Fitting a minibinder to a greasy, arginine-rimmed sheet on a DUF3000 protein

The chemical problem at this site is to cover a patch of aromatic and aliphatic side chains while accommodating the charged residues around it. Burying grease pays, but burying a charge without a partner costs. The target is a DUF3000 domain-containing protein from Bifidobacterium, possibly just one domain of it.

Target sequence: MIPASMGYSGDMAEIYAFPMGVSAMTTQPLRAASFESDRGRTVPCVVLRAVDSVRSMTLRNGVAYREIPVSSDLADYGIGVRMDVMDGGPERTSGWIMILFSRLPREEWGSCWRCVAFASSSSPVTMHDTLTPTLTWDCLERMITGVEEETLGGTVSLNRDTSFGTLARYSAKSRRSGCELRVSWTPVSADDGSLDAGSQIDVWARFLKTLTADEEWKDPISD

Starting binder, 64 residues: KKYTPIIYYFAFEENGKKYKEYFLIVTDEKGNIVFADSLTVPADYDVDKVFEIFEKKIKENFGL

Predicted starting complex, target first:
Amino acid sequence: MIPASMGYSGDMAEIYAFPMGVSAMTTQPLRAASFESDRGRTVPCVVLRAVDSVRSMTLRNGVAYREIPVSSDLADYGIGVRMDVMDGGPERTSGWIMILFSRLPREEWGSCWRCVAFASSSSPVTMHDTLTPTLTWDCLERMITGVEEETLGGTVSLNRDTSFGTLARYSAKSRRSGCELRVSWTPVSADDGSLDAGSQIDVWARFLKTLTADEEWKDPISD
Amino acid sequence: KKYTPIIYYFAFEENGKKYKEYFLIVTDEKGNIVFADSLTVPADYDVDKVFEIFEKKIKENFGL
Repeated sequence: MIPASMGYSGDMAEIYAFPMGVSAMTTQPLRAASFESDRGRTVPCVVLRAVDSVRSMTLRNGVAYREIPVSSDLADYGIGVRMDVMDGGPERTSGWIMILFSRLPREEWGSCWRCVAFASSSSPVTMHDTLTPTLTWDCLERMITGVEEETLGGTVSLNRDTSFGTLARYSAKSRRSGCELRVSWTPVSADDGSLDAGSQIDVWARFLKTLTADEEWKDPISD
Repeated sequence: KKYTPIIYYFAFEENGKKYKEYFLIVTDEKGNIVFADSLTVPADYDVDKVFEIFEKKIKENFGL
């Protein structure tokens, strides 16, 4: 095998390390990517500030964070973070966010920045009221901040797992229902084009914890 | 209907076991992201089955 995996050099330049306690690939200087050797400065200052924002963010208890790569087919630069909620008991919630940057503003984004996020939540079907796509979306709309008006959009999909035969003893007793959210939005950036990327990641982490905790079902009263 | 699927993965290790996480991002003609998905599998999982899963999800989501 060829050392340094010559065909992989470019992708390594877009991977960023996270704070201690998160499994991540070791960051490489951009010079490790052979294609950057004669291009001069290839990383805009606002992107470096966004990375610094992520590195300095306060991590939420009960959430495991992991850096994920962002394909260069999506944007010129990206910060990707996967999150797993670790303290949800029987509920299993995970997701990720990718914060995208394009050197030139994209008309479709109305900005140089775009956020793309995914959430997947699964819980036993024991609820008095079932989780619905509309309730889930309304919760997201109330919680998410730093979003340019009328740029938030996505889908909520329901799924239900039912097992049969020999697998039924593991699944049918605790039939699970779940939803998946696929969301994108344009984050609000400062006048100089910089973005508090850590705040965007934290908002998504908080939303994932809310899906797990199901605060409306567990808190209530109800009436 | 002009949608562009972007599929990629990264490999990682957790508790001594090797995995791959595959990502599917779908964009429309204007570059809007209209669908996203991911799938974590063992590192030796058949990649053709991953593509079958993503193709099925695209067809279901977009009515194909």

All structures and outcomes here are computed, so every binding label rests on a predicted interface and none on a measurement.

The binder presents three strands. The first lays I6, Y8, F10 and F12 along the target's R66 to L74 stretch. The second puts F23 and I25 against target W96 and pairs E21 with target R66 and R82. The third runs past target R182, which D37 salt-bridges. Each step edits the binder and is compared with the baseline, the best design so far.

Step 1 is F10->I + F23->V + N32->D. Next to the baseline, this variant is predicted to bind worse. F10 had covered target R66, I68 and P69, F23 had covered I68, W96 and M98, and loop residue N32 only grazed E108. Shrinking both rings plausibly hollows out the interface, but with no reliable pose and simultaneous edits, the blame cannot be assigned.

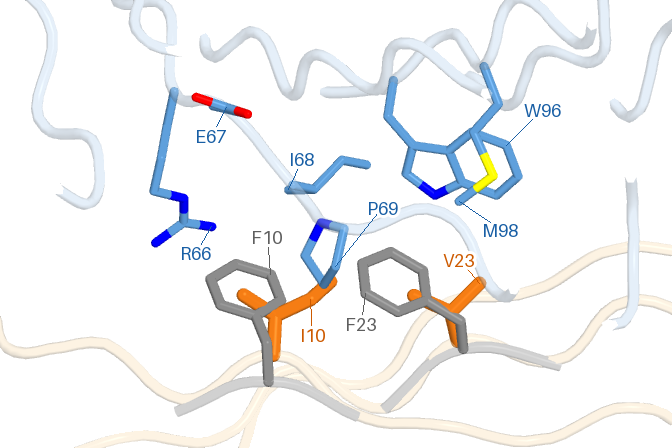
F10->I and F23->V are overlaid on the earlier pose near target I68, P69, W96 and M98, with old side chains gray, new ones orange and target residues blue. In every panel, a dashed line is a polar contact in that particular model; the description keeps to bonds found in a majority of the models.

Step 2, F23->P + N32->Y + A36->Y, likely gives a poorer binder. Again the model finds no convincing placement. Proline removes the F23 ring and a backbone NH that a strand normally needs, though either tyrosine could also contribute, including the one replacing A36 beside target W96 and R182.

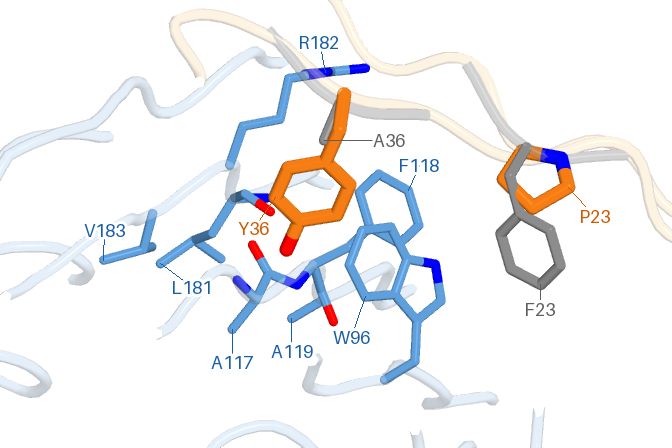
A36->Y and F23->P are overlaid on the earlier pose by target W96, F118 and R182.

Step 3 is Y8->W + G31->S + F51->L, and modeling suggests a large gain in affinity. W8 keeps the tyrosine's hydrogen bond to the target P69 backbone and its packing on P69, V70 and S71, and also reaches L74 and M98. Loop residue S31 only skims the target, and position 51 in the helix makes no lasting contact before or after. The binder resettles, with I25 meeting target V116 and S38 meeting F118, while I25 and A36 leave W96. The larger ring is the likeliest cause, though it is not tested alone. All three edits enter the baseline.

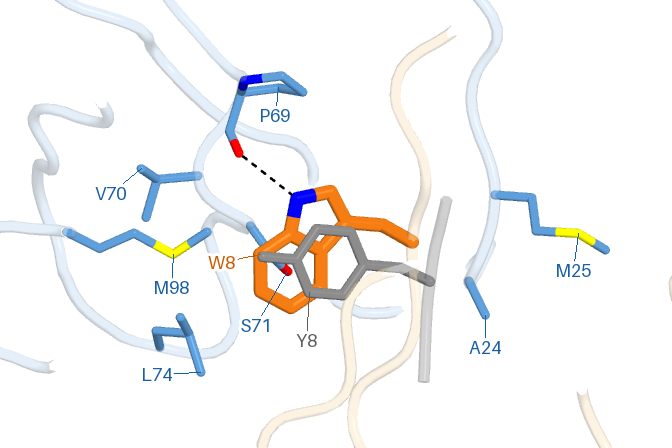
Y8->W is shown with target P69, V70, S71, L74 and M98.

In step 4, Y9->R, the complex is predicted to form less readily. This first-strand tyrosine merely brushed target T26 and P69, and arginine merely brushes G10. The cost may be indirect, since the pose moves and the I25 contact with target V116 and the S38 contact with F118 disappear.

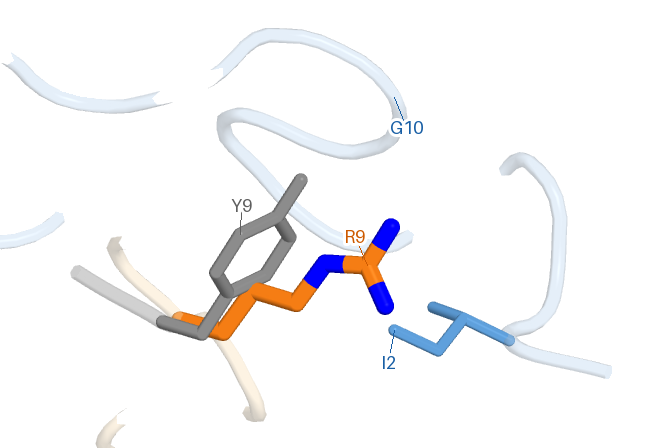
Y9->R is shown near target I2 and G10, with the old binder overlaid on the new pose.

Step 5, S31->G, leaves the modeled complex about as stable. Serine grazed target R106 and W109, glycine grazes only R106, and S38 slips off F118. This reversal suggests that serine contributed little to step 3, but the baseline keeps it.

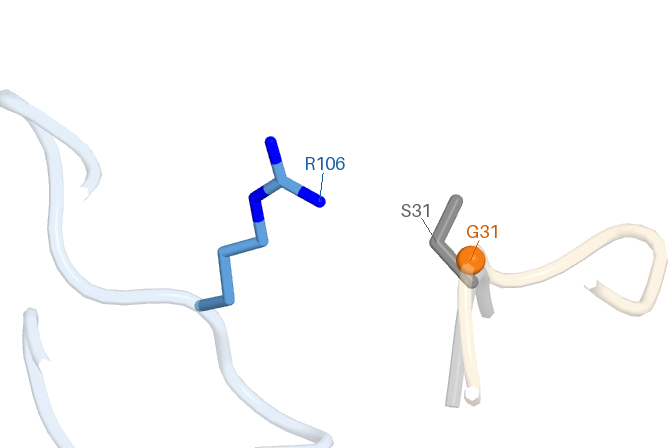
S31->G is shown beside target R106.

Step 6 is Y9->P, and the prediction is that it binds better. Proline hardly touches target P69, and I6 loses its packing on L74, so contacts don't explain the gain. Proline may hold the backbone beside W8 in a useful shape. P9 joins the baseline.

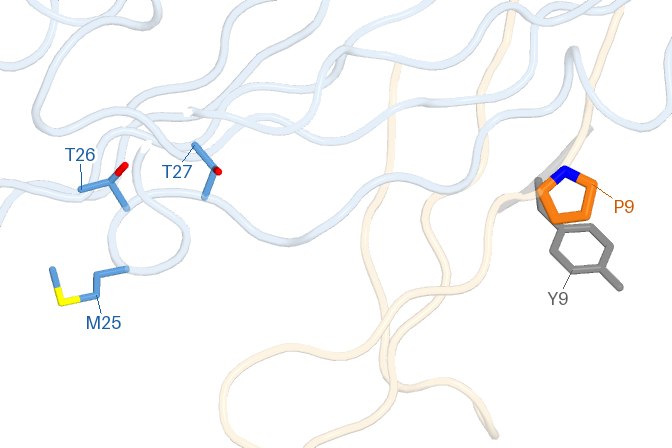
Y9->P is shown near target M25, T26 and T27.

Step 7, K30->R, is predicted to bind as well as the baseline. A glancing contact with target E108 becomes a salt bridge, and P9 settles on target Y8. An exposed ion pair on a loop probably earns little against competing water. K30 stays.

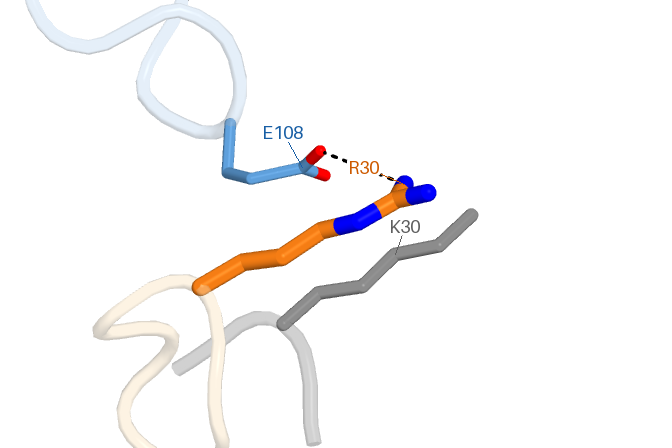
K30->R is shown with target E108.

Step 8, A36->Q, is likely on par with the baseline. Alanine offered just a backbone hydrogen bond to target R182. Glutamine keeps that, packs against W96, V116, F118 and R182, and hydrogen-bonds to the backbone of A117 and V183, while I25 loses V116. The cost of burying a flexible polar side chain may cancel the new contacts, and it is not kept.

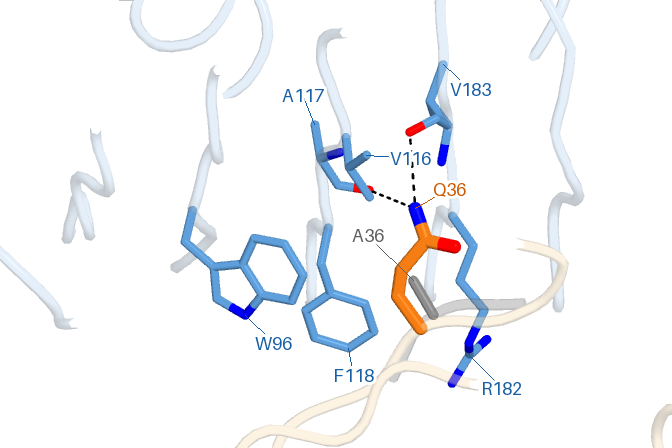
A36->Q is shown among target W96, V116, A117, F118, R182 and V183.

With step 9, F10->L, modeling suggests that the binder loses affinity. Leucine still covers target I68 and P69 but no longer R66. A flat ring probably suits the arginine better than a branched aliphatic group does.

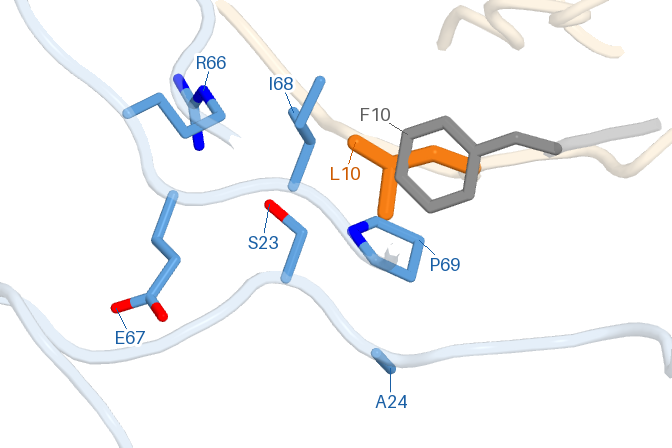
F10->L is shown against target R66, I68 and P69.

In step 10, S38->T, the complex is expected to form about as readily. Threonine keeps the third strand's packing on target W96 and F118 but drops the hydrogen bond to W96, so that bond looks dispensable. The baseline retains serine.

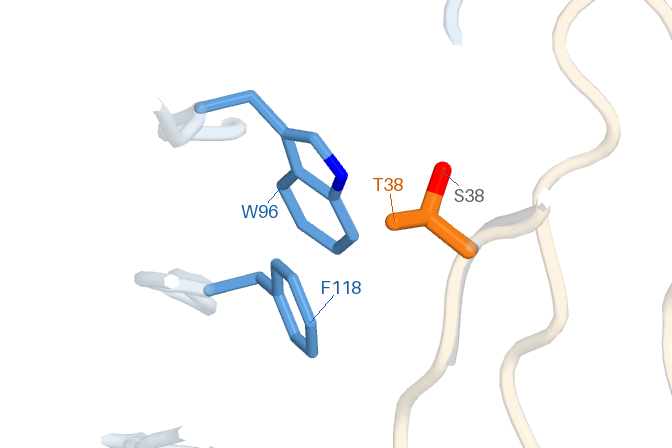
S38->T is shown by target W96 and F118, with the old binder overlaid on the new pose.

Step 11, N32->P, strongly destabilizes the predicted complex. Asparagine by now rests on target E108. Proline does too and adds R114, while I6 regains L74, so the contacts don't account for the drop. This loop may need a backbone shape that proline forbids.

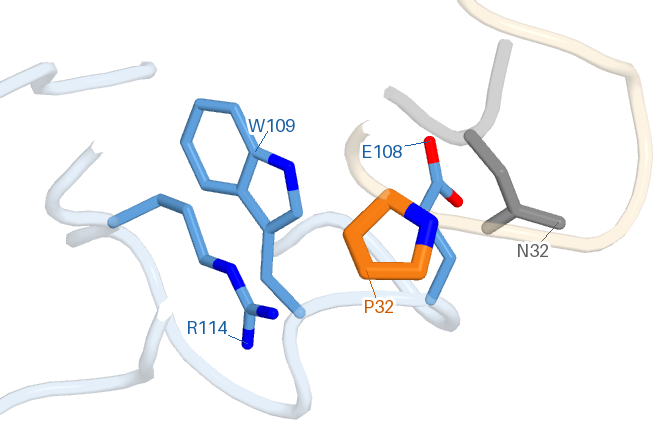
N32->P is shown near target E108, W109 and R114.

Step 12 is I33->M, and the prediction is weaker binding. Methionine keeps the contact with target V116 and extends to V183. Reach evidently isn't enough, and perhaps the stiffer, branched isoleucine supports the loop better.

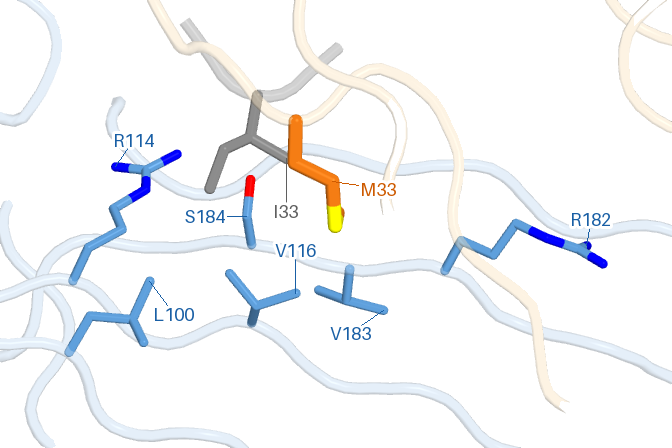
I33->M is shown with target V116, V183 and their neighbors.

Step 13, E21->R + S31->T + K57->R, is predicted to bind far worse than the baseline. The E21 salt bridge with target R82 turns into two positive charges side by side. T31 remains peripheral, and helix position 57 stays positive near target R182. F12 also loses target R66 and S38 loses F118. The charge reversal is the natural suspect, although it is not isolated.

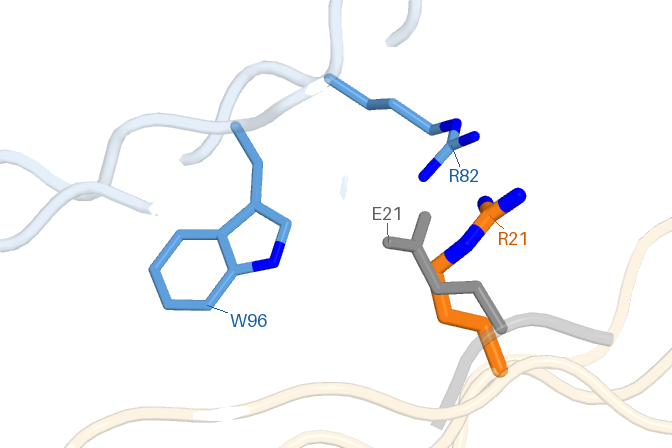
E21->R is shown beside target R82 and W96.

Step 14, F12->Y + F23->Y + A36->V, likely makes a much poorer binder. Y12 stays on target R66. Y23 holds I68, W96 and M98 but gives up the P69 contact that F23 has in the baseline. V36 adds packing on W96, V116 and R182, while S38 leaves F118. A hydroxyl in the greasy center could be costly, but any of the edits may be responsible.

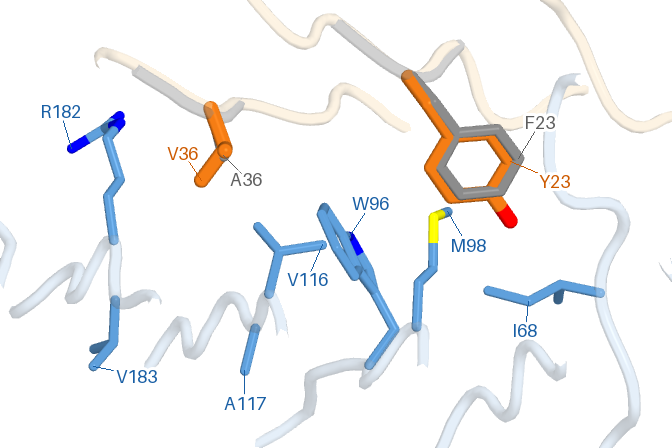
F23->Y and A36->V are shown near target I68, W96, M98, V116 and R182, with the old binder overlaid on the new pose.

With step 15, E14->D, modeling suggests that affinity is retained. Glutamate only grazed target R66 and the shorter aspartate makes no persistent contact, so little is at stake. E14 stays.

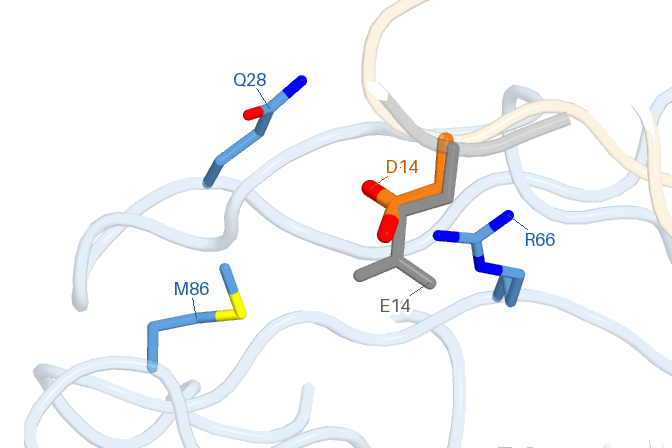
E14->D is shown near target Q28, R66 and M86.

In step 16, E13->K, the complex is expected to form as readily as before. Both side chains just skim target R66, probably too loosely for the charge to matter. The edit is not carried forward.

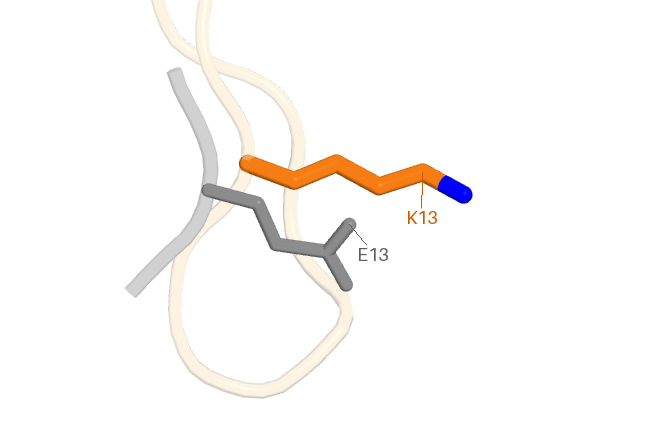
E13->K is shown with no target residue close enough to draw.

Step 17, A36->W, stabilizes the predicted complex. Tryptophan keeps alanine's backbone hydrogen bond to target R182, spreads over W96, V116, F118, R182, V183 and S184, and hydrogen-bonds to the A117 backbone. I25 and I33 give up V116. Compared with glutamine, the rigid indole probably fills this space with more nonpolar surface while still satisfying a backbone group. Tyrosine and valine appeared here only alongside other edits, so their own effects are unknown. W36 is kept.

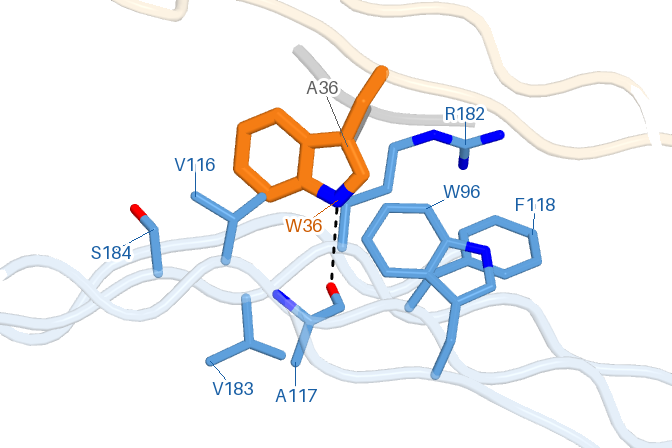
A36->W is shown among target W96, V116, A117, F118, R182, V183 and S184.

The best design overall therefore carries Y8->W + Y9->P + G31->S + A36->W + F51->L. It is predicted to bind far better than the start, with a confidently modeled interface.

Final binder: KKYTPIIWPFAFEENGKKYKEYFLIVTDEKSNIVFWDSLTVPADYDVDKVLEIFEKKIKENFGL

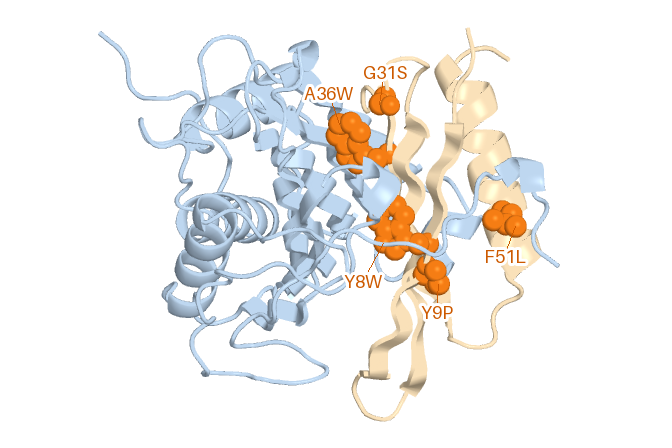
The whole final complex is shown with the target pale blue, the binder pale orange and the side chains that differ from the start as orange spheres.

For this target, the predictions favor large rings that combine packing with a hydrogen bond to the target backbone: binder W8 by target P69, L74 and M98, and binder W36 by target W96, V116 and F118. They favor phenylalanine at binder position 10, against target R66, I68 and P69, and, less conclusively, at 23, over I68, W96 and M98. Acids at 21 and 37 complement target R82 and R182, though neither is tested alone. Proline is favored at 9, while 13, 14, 30, 31 and 38 tolerate the single swaps tried.

The predictions argue against arginine at binder position 9, leucine at 10, proline at 32, methionine at 33 and probably a positive charge facing target R82. Extra polar contacts alone, as with R30 and Q36, bring no predicted gain.